# Side-chain replacements in a nanobody against an ArsR/SmtB regulator

The starting design was a nanobody with no reliably modelled position on its target, a bacterial metalloregulator of the ArsR/SmtB transcription factor family. All structures and binding effects described here were computed, and none has been tested by experiment.

Target sequence: MEDSTGIDAAAMVAHRGEASGLLKTLANEKRLVICCLLLGGDHTVAELNGALDLSQSALSQHLAVLREADVVRCHRVGQHVRYTLASGPALAVIRALHASFCSP

Starting nanobody: QVQLVESGGGLVQAGGTLKLSCAASGSISSLFYMAWYRQAPGKQRELVASILSDRYIFYADSVKGRFTISKDNAENTLYLRMNSLKPEDTAVYYCKAVLVPDGETYEYWGQGTQVTVSS

Computed backbone of the complex, before any changes:
């Protein structure tokens, strides 16, 4: 039975593992900032690193976690890899967080 | 609807200084990401500098130490102060803003301002 918000509780329970995994992936301050930078457009690893002041290895580990969870995707442009936010549930969650905490 | 209007471009000698402005108007309450891009003739548009949430600032290596991005929130204006200009900085400079006003992502670009640096 959907409630007044249009949320199907039975469907939520059926997908609880995927949903929980996504939230755990996003429950990291550095990964959230990476996602917010990518809301601004696709970025190279160098552009992300320059904005965050992380070691190369720390950034690579965060990106790997985000890729595995299908939060970000990458593609090669010449000799550079560019990252974008994947369309789907992760993007919706990131937008909701922005709307809740970053809007006036 | 957001409009971005760049100004401050022009012709300058190498070693000179320019300050670019990008005035944002319209429904701008959700602005969180602003950036300067540039495009030289025959090249792809490249990110020069960006600012996320007035906090996380990026500079391309080619401009780091010479360019400064800043934002005046009272005037909703993004600035790029460009010092020690070089002929390789010659390009059209574009302002970009990203908003998320209703759970959707909206990207806006200005029309650009020409910067020409003579040797």
């Amino acid at each position: 039975m959907e409630d007044s918000t249009g949320i199907d509780a039975a469907a939520m329970v059926a997908h609880r593992g995927e949903a929980s995994g996504l939230l755990k992936t996003l429950a990291n301050e550095k990964r959230l900032v990476i996602c917010c930078l990518l809301l601004g457009g696709d970025h190279t690893v160098a552009e992300l690193n320059g904005a965050l002041d992380l070691s190369q290895s720390a950034l690579s580990q965060h990106l790997a976690v985000l890729r595995e969870a299908d939060v970000v995707r990458c593609h090669r442009v010449g000799q550079h890899v560019r990252y974008t936010l994947a369309s789907g549930p992760a993007l919706a969650v990131i937008r909701a967080l922005h709307a809740s905490f970053c809007s006036p | 609807q957001v409009q971005l209007v760049e100004s401050g471009g022009g012709l300058v000698q190498a070693g000179g200084t320019l300050k670019l402005s990008c005035a944002a108007s319209g429904s701008i309450s959700s602005l969180f990401y602003m950036a300067w891009y540039r495009q030289a003739p025959g090249k792809q548009r490249e990110l020069v500098a960006s600012i996320l949430s007035d906090r996380y600032i990026f500079y391309a290596d080619s401009v780091k130490g010479r360019f400064t991005i800043s934002k005046d929130n009272a005037e909703n204006t993004l600035y790029l102060r460009m010092n020690s200009l070089k002929p390789e900085d010659t390009a059209v400079y574009y302002c970009k803003a990203v908003l998320v006003p209703d759970g959707e992502t909206y990207e806006y670009w200005g029309q650009g301002t020409q910067v020409t640096v003579s040797s």

Residues are numbered sequentially along each chain, without an antibody numbering scheme.

## The CDR1 and CDR2 loops

Trial 1 combined S29T, S30T and Y33H in the binder's CDR1 with L52V in CDR2, and gave a poorer predicted binder than the running best, the starting design. Two serines gained methyl groups while two larger side chains shrank. Neither design had a dependable pose, and no single replacement could be blamed.

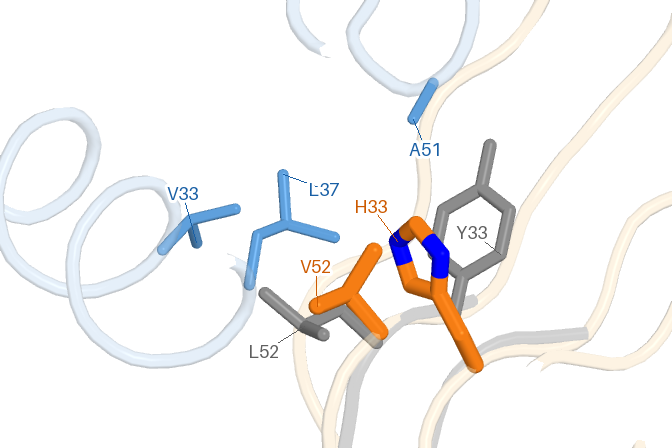
Y33H and L52V with target V33, L37 and A51, the old binder laid onto the new pose; old side chains are gray, new ones orange and target residues blue. In every panel, a dashed line is a polar contact in that particular model; the description keeps to bonds found in a majority of the models.

In trial 2, F32T in CDR1 also yielded a poorer predicted binder. A small polar side chain took the place of an aromatic ring, and the pose stayed uncertain.

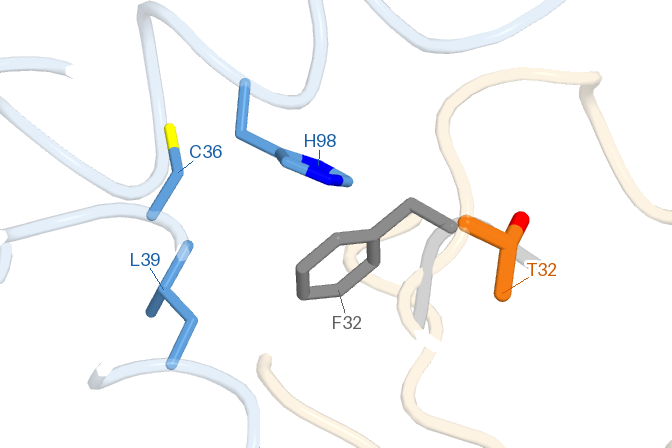
F32T with target C36, L39 and H98.

Y33Q, in trial 3, made the nanobody a poorer predicted binder. Glutamine can form hydrogen bonds but lacks tyrosine's broad ring, which may have mattered, although there were no reliable contacts to show it.

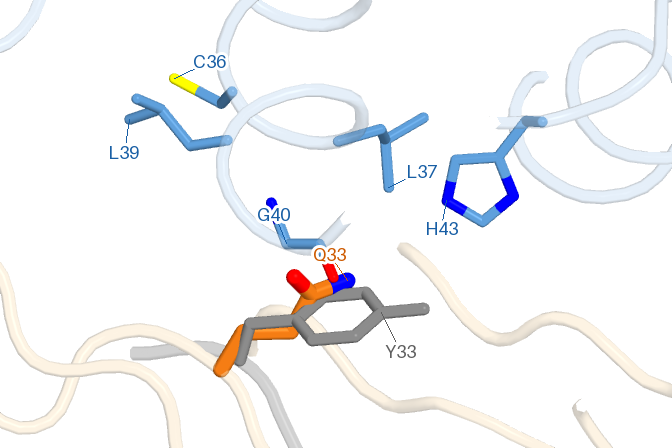
Y33Q with target C36, L37, L39, G40 and H43.

Trial 4 tested F32L, and the predicted binder was again poorer. With the pose unresolved, the result suggested only that hydrophobicity alone could not substitute for phenylalanine in this background.

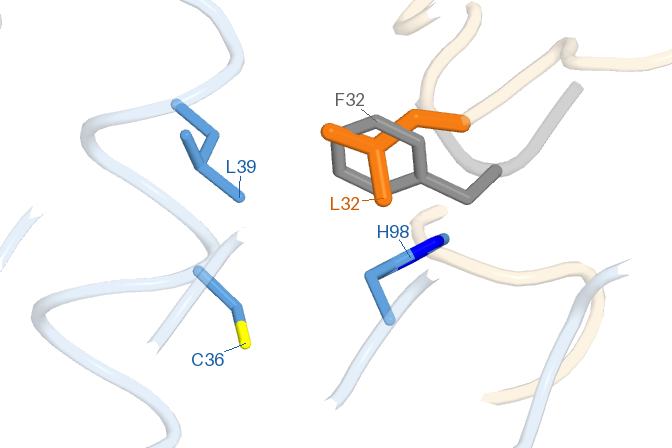
F32L with target C36, L39 and H98.

A poorer predicted binder came from I57V in trial 5. This CDR2 replacement removed just one carbon, and no contact explained the loss.

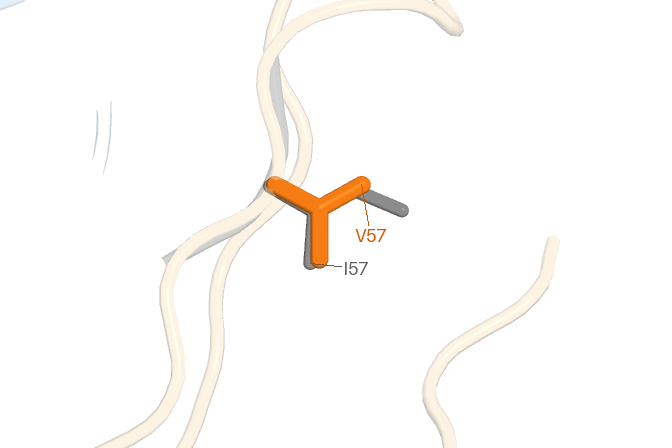
I57V, with no target residue close enough to draw.

Trial 6 brought together S30V, F32W, L52F and F58I, and predicted binding was about unchanged. This variant did adopt a defined pose. Binder W32 lay against target L39 and H98 and hydrogen-bonded to the histidine, while binder F52 covered target C36 and L37. Binder I58 met target H43, E47 and A51, and binder V30 had no consistent partner. A clearer pose had brought no predicted advantage, so the starting design remained the running best.

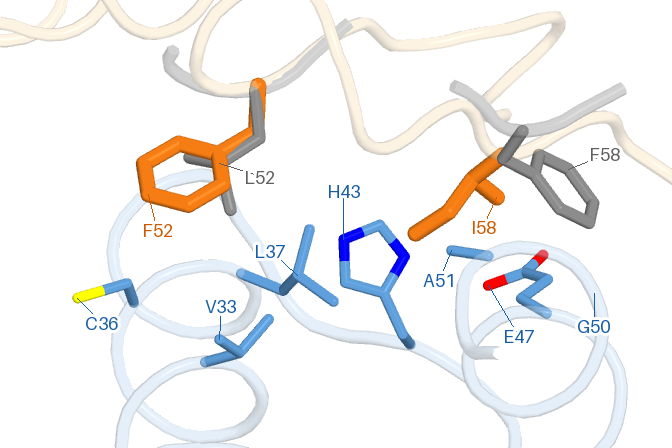
F58I and L52F with target V33, C36, L37, H43, E47, G50 and A51.

## CDR3 and the other loops

In trial 7, E104Y in CDR3 produced a poorer predicted binder. It exchanged a negative charge for an aromatic ring, but the pose was too uncertain to reveal why that was unfavorable.

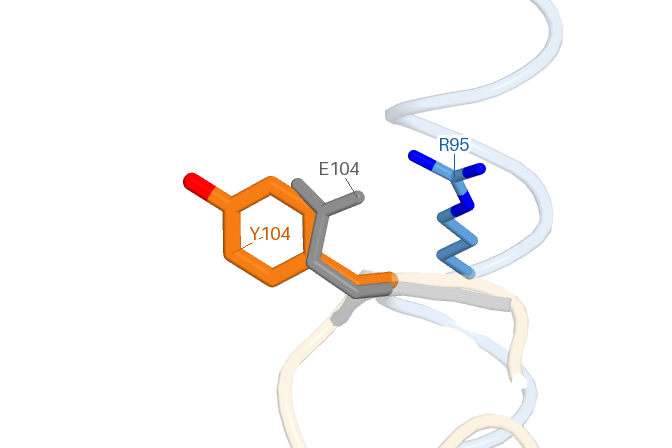
E104Y with target R95.

Trial 8 made L52V alone, giving a poorer predicted binder. Valine is shorter than leucine and branches closer to the backbone, so lost reach was a possible cause, unconfirmed by contacts.

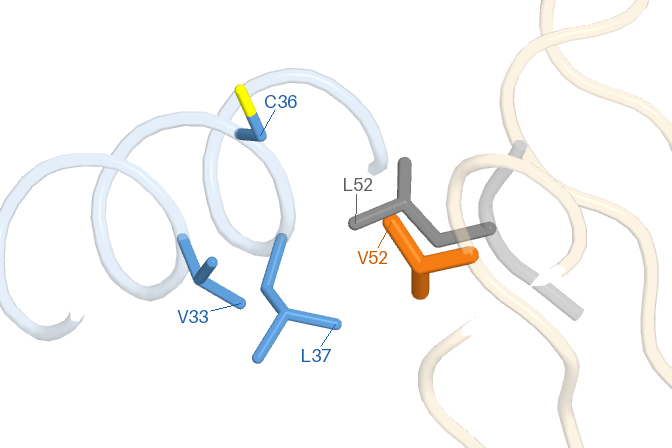
L52V with target V33, C36 and L37.

With V98M in trial 9, the design was a poorer predicted binder. Putting a longer, flexible side chain at this CDR3 position left the pose unsettled.

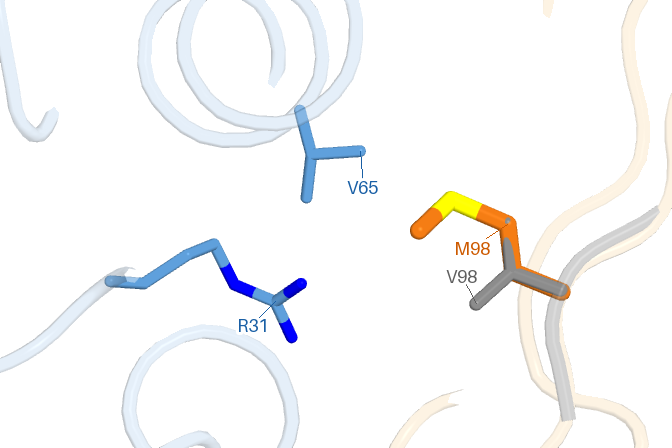
V98M with target R31 and V65, the old binder laid onto the new pose.

K96Y, in trial 10, likewise gave a poorer predicted binder. The base of CDR3 lost a positive charge and gained a rigid ring, with no dependable contacts to interpret.

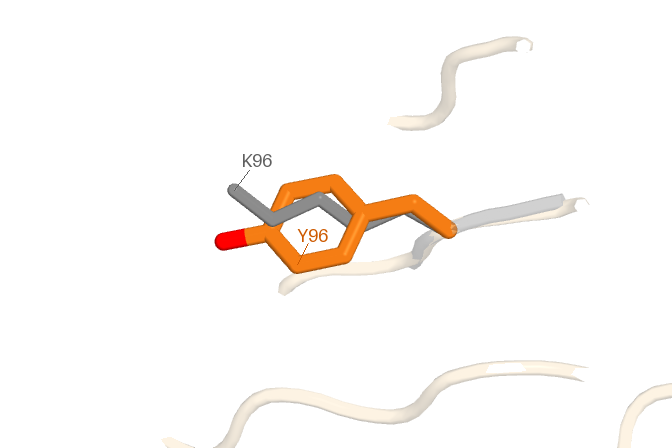
K96Y, the old binder laid onto the new pose, with no target residue close enough to draw.

Trial 11 introduced Y33T in CDR1 and resulted in a poorer predicted binder, still without a reliable pose. Histidine, in a combination, and glutamine had also fared worse here, consistent with a preference for tyrosine's large ring.

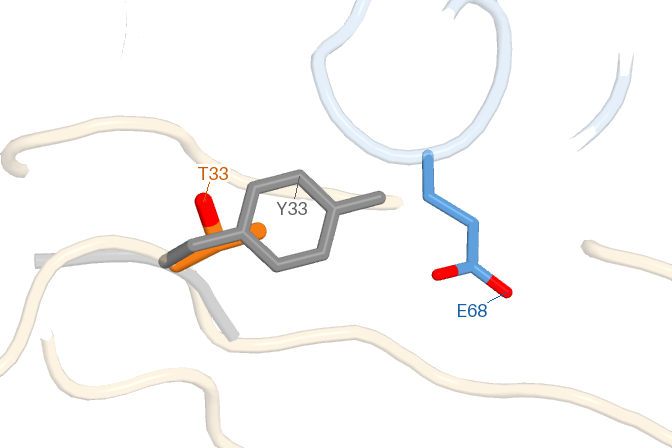
Y33T with target E68, the old binder laid onto the new pose.

The outcome of G103V in trial 12 was a poorer predicted binder. Glycine permits backbone angles that valine resists, so CDR3 may have lost a useful shape, though no contacts established this.

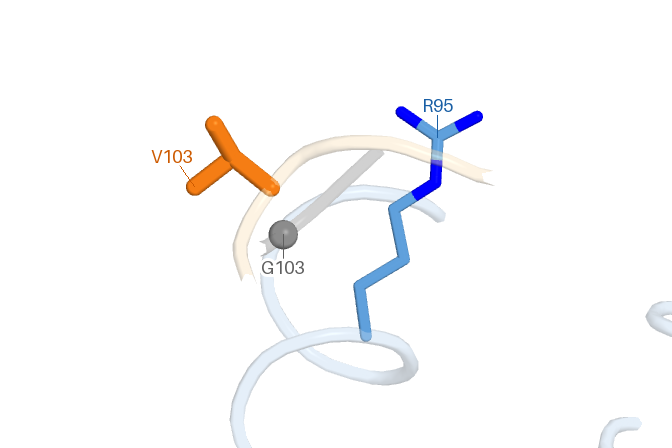
G103V with target R95.

In trial 13, P101L in CDR3 gave a better predicted binder, which became the running best. The nanobody now had a defined pose, yet its L101 made no persistent contact with the target. The benefit was therefore probably indirect: removing proline's backbone constraint may have let neighboring residues settle against the target.

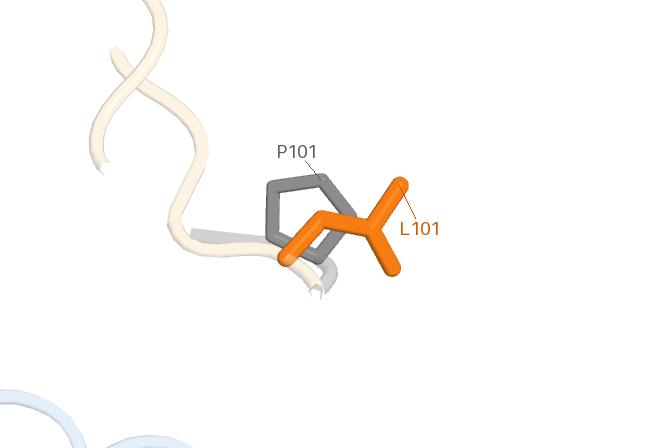
P101L, with no target residue close enough to draw.

## The surfaces around target E47 and H98

Trial 14 added F58Y in CDR2 to the P101L design, making a better predicted binder, and was carried forward. Both rings rested on target E47, G50 and A51, where the small glycine and alanine leave room for a flat side chain. Tyrosine's hydroxyl may have suited the polar surroundings of the glutamate, but the contact partners were unchanged and did not explain the gain.

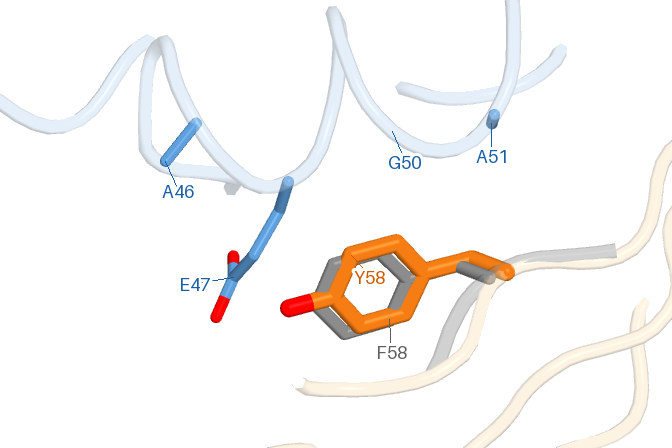
F58Y with target A46, E47, G50 and A51.

F32T, repeated on this new background in trial 15, gave a comparable predicted binder and was not kept. Binder F32 had packed against target L39 and H98, whereas threonine touched target C102 instead. The new contact may have offset those lost. The contrast with trial 2 showed that a replacement's effect could depend on the rest of the sequence.

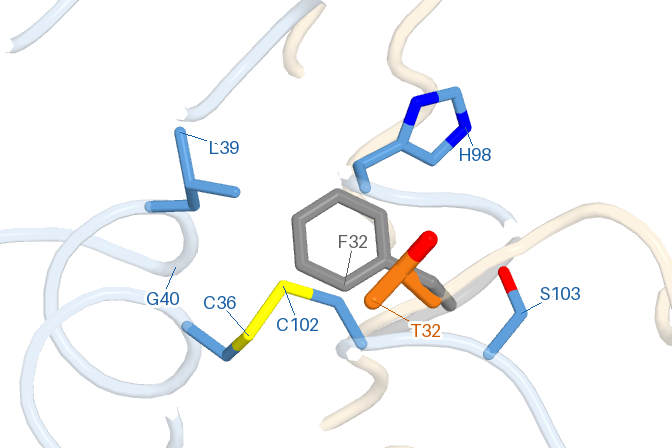
F32T with target C36, L39, G40, H98, C102 and S103.

Trial 16 combined F32T, S50L, V98T and E104G, and the result was a better predicted binder that replaced the running best. Binder T32 gave up the ring's contact with target L39 but hydrogen-bonded to target H98 and packed against H98 and S103. In CDR2, binder S50 had lacked a steady partner, while the larger, nonpolar L50 reached target L37. Binder T98 kept valine's branched shape and its contact with target G40, and added a hydrogen bond to that glycine's backbone.

E104G removed a salt bridge to target R95, which the glycine only grazed, and hydrogen bonds from binder T105 and the backbone of binder G103 to that arginine also disappeared. Elsewhere, binder S53 gained a hydrogen bond to the backbone of target C102, binder D54 met target P104, and binder V100 met target L39. The new contacts apparently outweighed the losses, but no one replacement could take the credit, and F32T alone had been neutral.

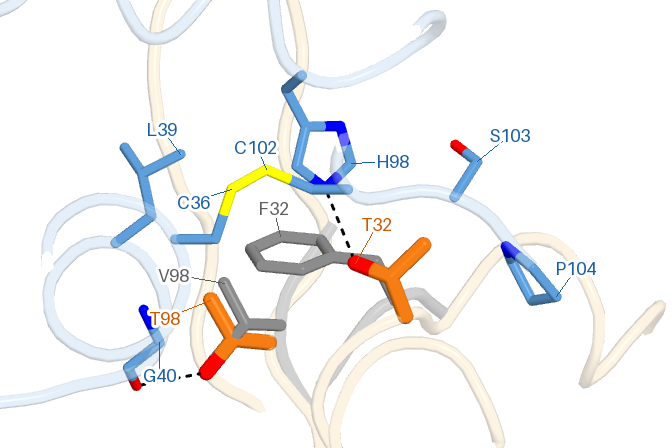
F32T and V98T with target C36, L39, G40, H98, C102, S103 and P104.

## What the target wants from a binder

The best design overall came from trial 16 and carried F32T, S50L, F58Y, V98T, P101L and E104G. It was a far better predicted binder than the start, with a confidently modelled interface.

Final nanobody: QVQLVESGGGLVQAGGTLKLSCAASGSISSLTYMAWYRQAPGKQRELVALILSDRYIYYADSVKGRFTISKDNAENTLYLRMNSLKPEDTAVYYCKATLVLDGGTYEYWGQGTQVTVSS

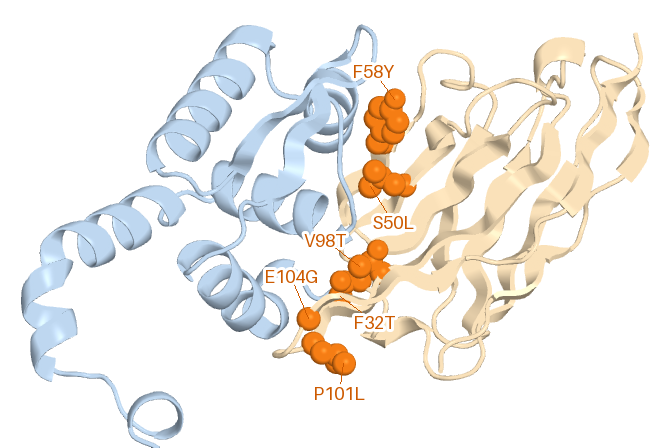
The final complex, with the target pale blue, the binder pale orange and side chains that differ from the start as orange spheres.

The predictions favored nonpolar cover for the helical patch around target L37. Binder L50, L52 and Y33 all packed there, with L52 also reaching target C36 and Y33 hydrogen-bonding to target H43. Binder Y56 covered target V33 and L52, and binder V100 lay against target L39, R95 and H98. At binder position 58, tyrosine was preferred to phenylalanine over target E47, G50 and A51, with framework L47 also touching the glutamate.

Around this patch, the favored design placed polar groups against available partners. Binder K96 and T98 hydrogen-bonded to the backbone of target G40, binder T32 to target H98, and binder S53 to the backbone of target C102. The salt bridge to target R95 was dispensable in that combination.

The predictions argued against proline at binder position 101. They also disfavored shrinking binder Y33, L52 or I57 and introducing K96Y, V98M, G103V or E104Y, although these were tried only on the poorly positioned starting design and might behave differently in another background.